# Nanobody mutations at a helical site on a Leptospira Gp49-like protein

This site on a Gp49-like PF05973 family protein from Leptospira mixes nonpolar side chains with lysines and glutamates along a helix. A binder has to cover the nonpolar surface while leaving the charges paired or exposed to water. All structures and outcomes here are computed, with a model's assessment of the interface taking the place of an assay.

Target sequence: MESENRKEHGGWLIQKGSKFCIIAALTESGNSSFFEYFKVLKAGFINGALTSAEKTNFSKLDHFFRRFSETGPWGNETQLKYLEGDIFEFKVKETGLRVTFFYDPQIRGVIVLTHHFIKKSQRTRKEEIERANLIKNSFIKGRKIDE

Starting nanobody: QVQLVESGGGLVQAGGSLRLSCAVSGRISSSQFLGWFRQAPGKEREFVATIYWSNGRALYADSVKGRFTISRDTAKNMVFLQMNSLKIEDTALYYCAVESEGLLSDALTPEDYEYWGQGTQVTVSS

Backbone model:
Amino acid sequence: MESENRKEHGGWLIQKGSKFCIIAALTESGNSSFFEYFKVLKAGFINGALTSAEKTNFSKLDHFFRRFSETGPWGNETQLKYLEGDIFEFKVKETGLRVTFFYDPQIRGVIVLTHHFIKKSQRTRKEEIERANLIKNSFIKGRKIDE
Amino acid sequence: QVQLVESGGGLVQAGGSLRLSCAVSGRISSSQFLGWFRQAPGKEREFVATIYWSNGRALYADSVKGRFTISRDTAKNMVFLQMNSLKIEDTALYYCAVESEGLLSDALTPEDYEYWGQGTQVTVSS
């Protein structure tokens, strides 16, 4: 049993619930931009070391991940939105934070978080979707399931 | 496999300063915390400070905030603890540690850390 490795379905575990497992994509190089981001938010939230915006981002994402893991998607496009192809996003309207994800094409009941961005960043929405697809492709290519 | 070697401990008068160093051999993930813990005789190992490897974001125990500063040098694979305004209650064996990979935790408890050094003694006298 690999429960102490925190790895599920080829990614780092973020949240597990009755309906869905949420993981952060590991690329072929073994890195996860989303896990790197979320890890520091979670540690800082518990320790009381976040800015106001960071507190809002963590609180909203934690709520979204817990809800999605227990119920699946919901119909509020200010919080959860389809973008293009098989790419979706969580949205924190208050701060402009976005987190992109896709449904695992091989494993039912799994979503895979690719990365985060701020809507007012220098990248366009199209560029962010392209980045999400690159991370998805690297995740799928690097994952070994036959073990 | 990660190995850690602490140095810089010693005897110091209350109000003084010391700087601890931790040399890390092996691979450190960008998503790991590296931390300092301490253990006084008859007490449990307790959290002192931790630093996120990728961006240098630091977390501190309340008892050391404003007096201790954790830092790291990614080029030299080292972590440091600058201890100022030392108090008698800071006397302890100080350990450097590396967090388990892939762990979503607060990084404030010894159970979150997989690799440990052997410790360096800090003794604060009146």
């Amino acid at each position: 049993m690999e429960s102490e490795n925190r790895k599920e379905h080829g990614g780092w575990l973020i949240q597990k619930g009755s309906k869905f497992c949420i993981i952060a994509a590991l690329t072929e190089s073994g890195n996860s931009s989303f896990f790197e981001y979320f890890k520091v938010l979670k540690a800082g939230f518990i320790n009381g070391a976040l800015t106001s915006a960071e507190k809002t981002n963590f609180s909203k994402l934690d709520h979204f991940f817990r809800r999605f893991s227990e119920t699946g998607p919901w119909g509020n496009e200010t919080q959860l939105k389809y973008l293009e192809g098989d790419i979706f996003e969580f949205k924190v309207k208050e701060t402009g934070l976005r987190v992109t994800f896709f449904y695992d094409p091989q494993i039912r009941g799994v979503i895979v978080l690719t990365h985060h961005f701020i809507k007012k960043s220098q990248r366009t929405r199209k560029e962010e979707i392209e980045r999400a697809n690159l991370i998805k492709n690297s995740f799928i290519k690097g994952r070994k399931i036959d073990e | 496999q990660v190995q850690l070697v602490e140095s810089g401990g010693g005897l110091v008068q209350a109000g003084g300063s010391l700087r601890l160093s931790c040399a890390v051999s092996g691979r450190i993930s960008s998503s790991q915390f590296l931390g300092w813990f301490r253990q006084a005789p008859g007490k449990e190992r307790e959290f002192v400070a931790t630093i996120y490897w990728s961006n240098g974001r630091a977390l501190y125990a309340d008892s050391v905030k404003g007096r201790f500063t954790i830092s790291r040098d990614t080029a030299k694979n080292m972590v440091f603890l600058q201890m100022n305004s030392l108090k008698i209650e800071d006397t302890a064996l100080y350990y450097c540690a590396v967090e388990s990979e892939g762990l979503l935790s607060d990084a404030l408890t010894p159970e979150d850390y997989e690799y440990w050094g052997q410790g360096t003694q800090v003794t604060v006298s009146s």

Numbering is sequential along each chain and follows no antibody scheme. Residues belong to the nanobody unless marked as the target's. Each mutant is built from, and compared with, the current lead, initially the starting nanobody.

## Aromatic residues and CDR3 along the helix

The Y52F/E114Q mutant is predicted to bind far more avidly than the starting nanobody and becomes the current lead. In CDR2, F52 keeps the tyrosine's contacts with target E36, K39 and V40 but gives up its hydrogen bond to the E36 backbone. CDR3 position 114 has no stable contact before or after. A wholly nonpolar ring may be easier to bury here, although the two mutations cannot be separated.

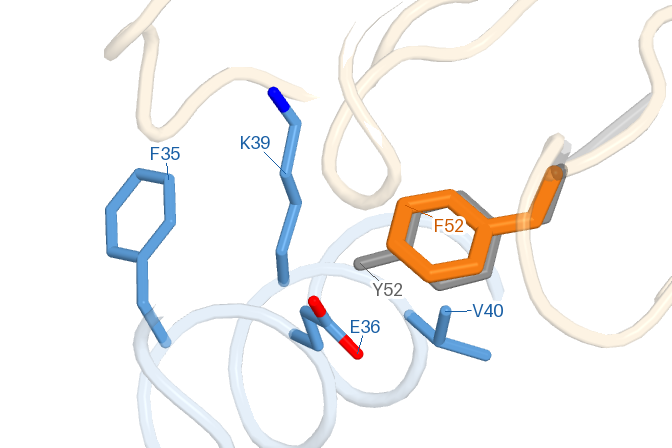
Y52F beside target E36, K39 and V40, with the old side chain gray, the new one orange and target residues blue. Dashes in these pictures mark polar contacts in a single prediction; the description keeps to bonds found in a majority of the models.

In the model, F33Y/L108S seems to bind far less strongly and is discarded. F33 in CDR1 normally covers target K39, V40 and A43, while L108 in CDR3 lies against target I46 and N47. The mutant shifts its pose, with Y33 reaching target R123 and E127 and S108 only grazing target Q122. Added polarity may suit the original patches poorly.

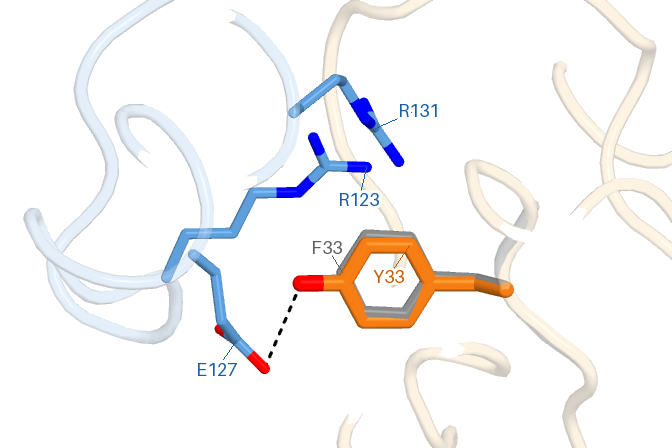
F33Y near target R123 and E127, with the old binder laid onto the new pose.

The F52Y/L103I mutant probably binds far worse, by prediction, and is dropped. It restores the hydroxyl at 52 and moves the side-chain branch at CDR3 position 103, where leucine rests on target R6 and hydrogen-bonds through its backbone to target K39. The model cannot place the mutant reliably, so no new contacts explain the loss.

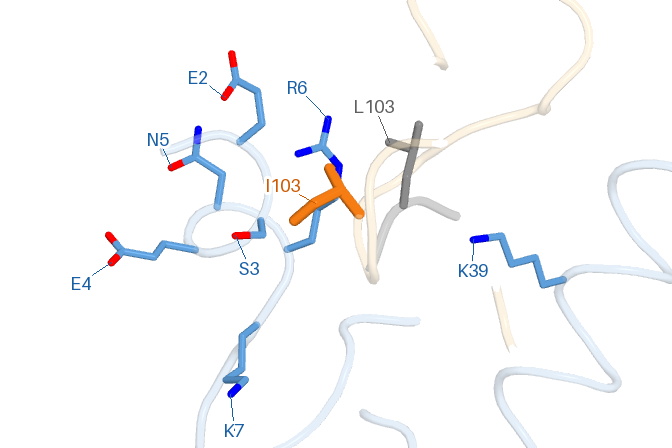
L103I near target R6 and K39, with the mutant laid onto the earlier design's pose.

The computed outcome of S105Q/D106T is positive for binding, and both CDR3 mutations are carried forward. S105 brushes target K42 and A43, whereas Q105 has no lasting contact. T106 lies against target I46, as the aspartate does. An uncharged residue plausibly suits that nonpolar neighbor better, but either mutation could be responsible.

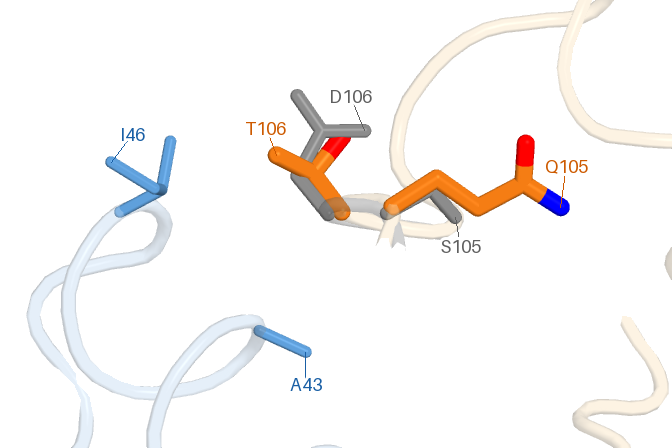
D106T and S105Q with target A43 and I46.

## CDR2 at the end of the helix

The predicted interaction suffers with R57P/L59Y, and the lead stands. R57 touches target V40, hydrogen-bonds to the target A49 backbone and forms a salt bridge with target E54; proline keeps only the V40 contact. Y59, like leucine, meets target A43 and N47, and it adds a hydrogen bond to the target G44 backbone. That gain may not offset the lost arginine bonds and reduced packing by F33.

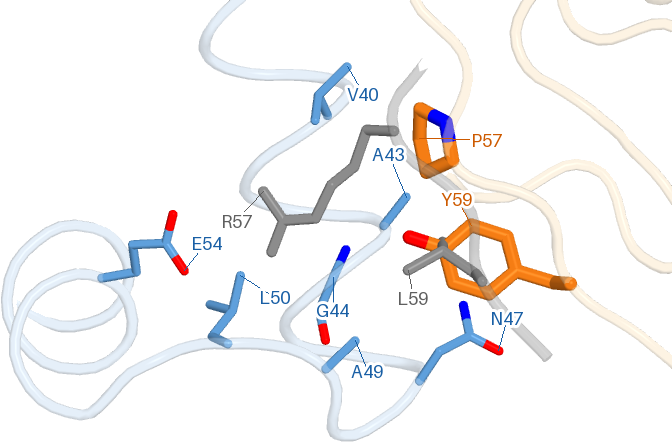
R57P and L59Y with target V40, G44, N47, A49 and E54.

## The surface around target F35 and K39

Judged against the current lead, S31Y/L103I confers greatly diminished predicted binding and is set aside. In CDR1, S31 touches target F35 and makes a backbone hydrogen bond to target K39. Y31 spreads over target W12, F35 and E36 but loses that bond. I103 keeps the leucine's contacts, although this does not rule out a share in the loss.

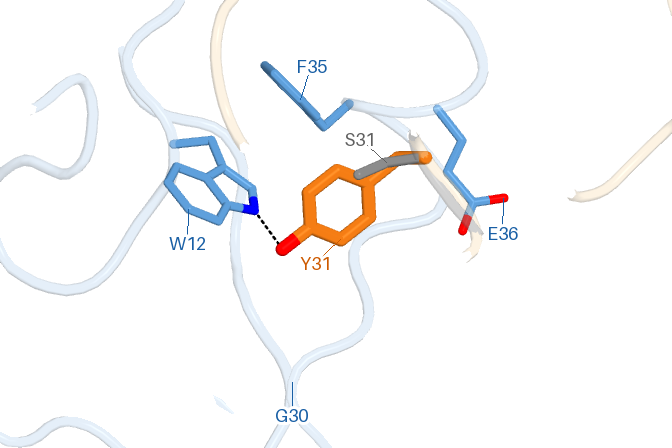
S31Y with target W12, F35 and E36.

The F33Y/L104F mutant is expected to bind far less avidly and is not kept. L104 in CDR3 nestles among target I14, F35, F38, K39 and K42, with a backbone hydrogen bond to K42. F104 merely skims target L13, which suggests that the ring does not fit this pocket. Y33 retains target K39 and A43 but loses V40.

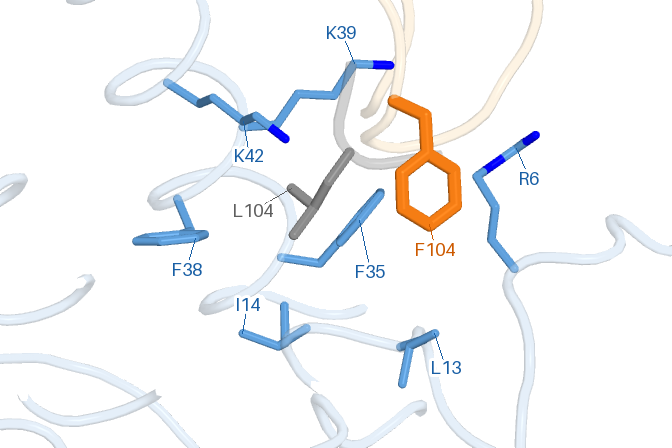
L104F with target L13, I14, F35, F38, K39 and K42.

It seems from the model that F52N/L104D binds far less strongly, leaving the lead unchanged. No reliable binding arrangement emerges. Both mutations replace nonpolar contact residues with polar ones, and burying aspartate beside target F35 and F38 would probably be costly.

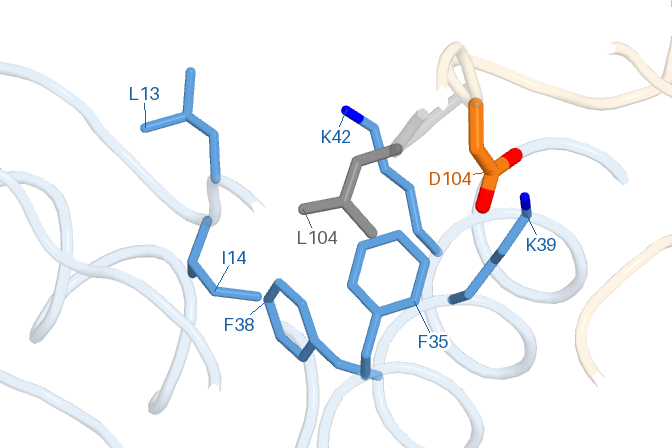
L104D near target I14, F35 and F38, with the mutant laid onto the earlier design's pose.

The F52S/S54A mutant probably binds far worse, according to the model, and is dropped. S52 keeps only a faint touch on target V40. A54, also in CDR2, engages target E36 more than serine does, but S31 loses its bond to target K39 and F33 leaves target A43. Serine at 52 may be too small and polar to cover the helix.

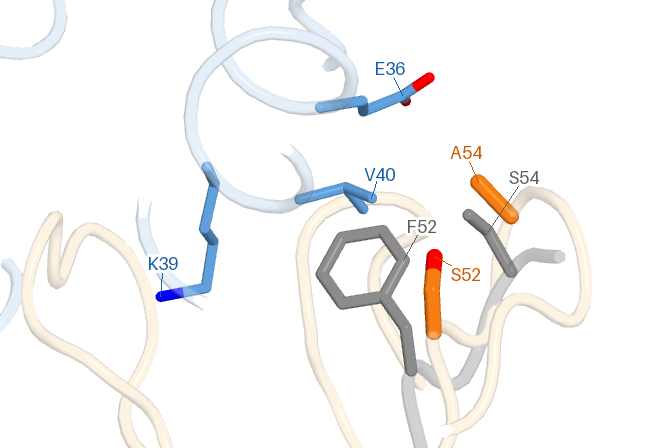
F52S and S54A with target E36, K39 and V40.

The computed outcome of F52Y/L103I/Q114E is strongly negative for binding, so the lead stays. In the current lead, Q114 now reaches target S3 and hydrogen-bonds to it. The mutant's pose is too uncertain to read, and because F52Y/L103I already fares badly without Q114E, the restored charge cannot be singled out.

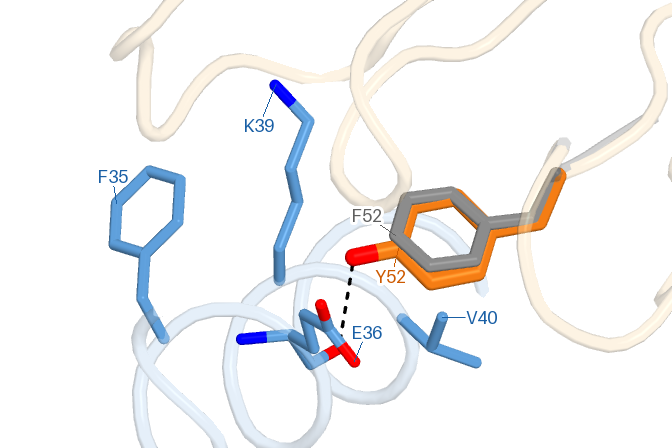
F52Y with target F35, E36, K39 and V40.

The modelled interaction suffers greatly with F52Y/L104I, which is discarded. The mutant finds no dependable placement. Isoleucine is as nonpolar as leucine but branches nearer the backbone, which may suit the pocket at target F35 and F38 poorly. The hydroxyl at 52 could equally be the cause.

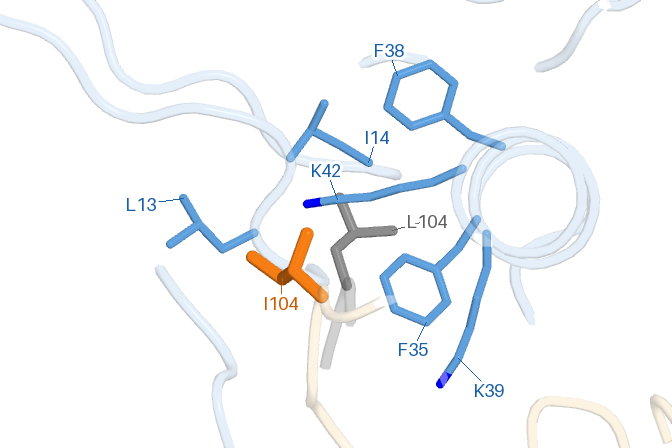
L104I near target I14, F35 and F38, with the mutant laid onto the earlier design's pose.

## Around target E36 and E54

Against the current lead, S31I/S54Y confers much weaker predicted binding and is not kept. I31 loses the serine's contacts with target F35 and K39. Where S54 lightly touches target E36, Y54 lies against target V40 and E54 in a different overall pose. The original arrangement may lack room for one or both larger residues.

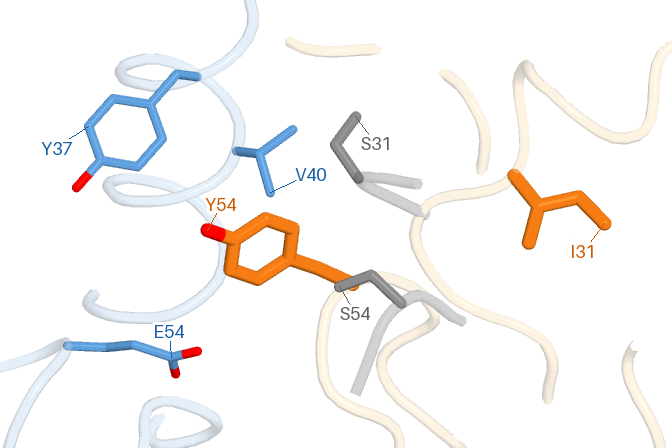
S54Y and S31I with target Y37, V40 and E54, with the old binder laid onto the new pose.

The R57I/Q114M mutant is predicted to bind far less avidly, and the lead stands. Like proline, I57 keeps target V40 but loses the bonds to target A49 and E54. M114 loses the glutamine's hold on target S3. Both replacements of R57 suggest that nonpolar contact is insufficient there, though neither is tested alone.

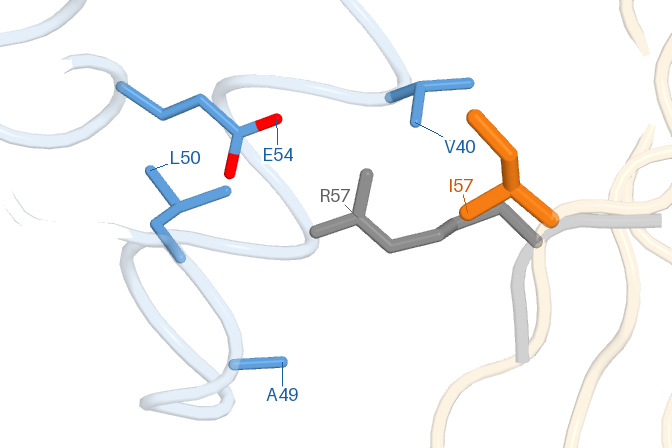
R57I with target V40, A49 and E54.

The S30R/L34M/A107G mutant appears in the model to bind more strongly and becomes the current lead. In CDR1, R30 replaces the serine's hydrogen bond to target E36 with a salt bridge and also touches target N31. Positions 34 (CDR1) and 107 (CDR3) have no persistent contact before or after. Elsewhere, E101 gains a backbone hydrogen bond to target R6, T106 reaches target A43, and F33 loses target V40. Charge pairing is a plausible but unproven source of the gain.

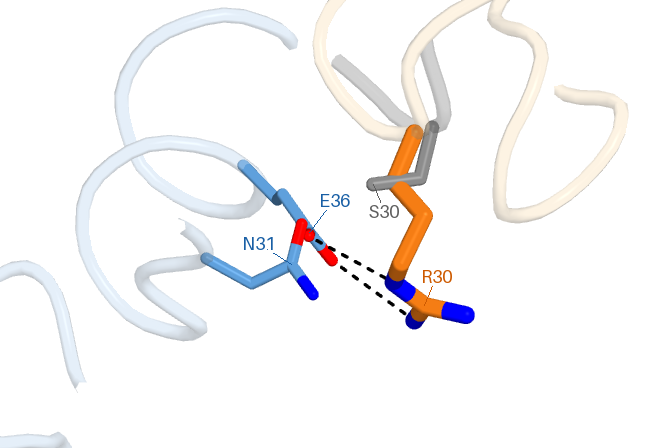
S30R with target N31 and E36.

The computed outcome of the double reversion R30S/T106D is negative for binding, so R30 and T106 stay. S30 hydrogen-bonds to target N31 and E36 but cannot form the salt bridge. D106 keeps the contacts with target A43 and I46 while placing a charge beside them. At least one of the two reverted residues therefore seems to contribute.

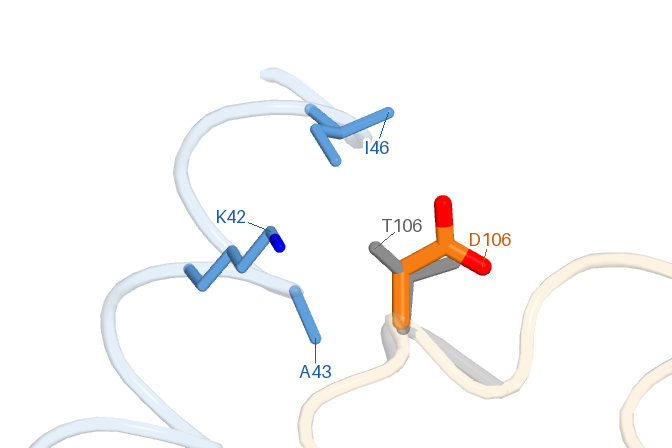
T106D with target K42, A43 and I46.

The F52L/E101D mutant is expected to bind about as well as the current lead and does not replace it. L52 keeps target E36 and V40 but not K39, and D101 in CDR3 loses the backbone bond to target R6. S54 gains a hydrogen bond to target E36, while L104 loses its bond to target K42. Unless the mutations offset each other, position 52 seems to need nonpolar bulk more than aromaticity.

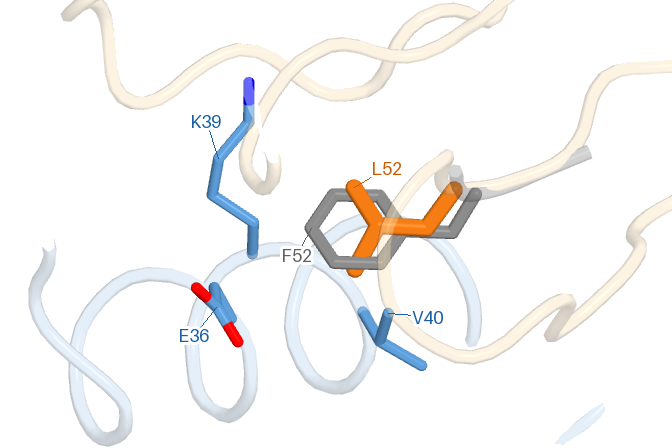
F52L with target E36, K39 and V40.

## The whole interface

The best design carries S30R, L34M, Y52F, S105Q, D106T, A107G and E114Q. It is predicted to bind far better than the starting nanobody, with a confidently modelled interface.

Final sequence: QVQLVESGGGLVQAGGSLRLSCAVSGRISRSQFMGWFRQAPGKEREFVATIFWSNGRALYADSVKGRFTISRDTAKNMVFLQMNSLKIEDTALYYCAVESEGLLQTGLTPEDYQYWGQGTQVTVSS

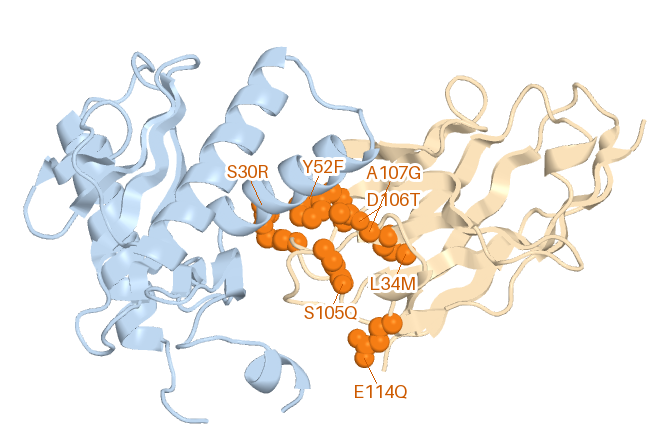
The final complex, with the target pale blue, the binder pale orange and side chains that differ from the start as orange spheres.

The predictions favor nonpolar cover for the target helix: F33, phenylalanine or perhaps leucine at 52, L104 in the pocket by target F35 and F38, and L108 with an uncharged T106 beside target I46. L103 extends this cover to target R6. Around it they favor complementary charges, with R30 facing target E36 and R57 facing target E54. E99, never varied, pairs with target K39.

They disfavor polar replacements at 33, 52 and 108, bulky residues at 31 and 54, isoleucine at 103, loss of R57, and every tested substitute for L104. Because each mutant combines mutations, these single-position preferences remain inferences.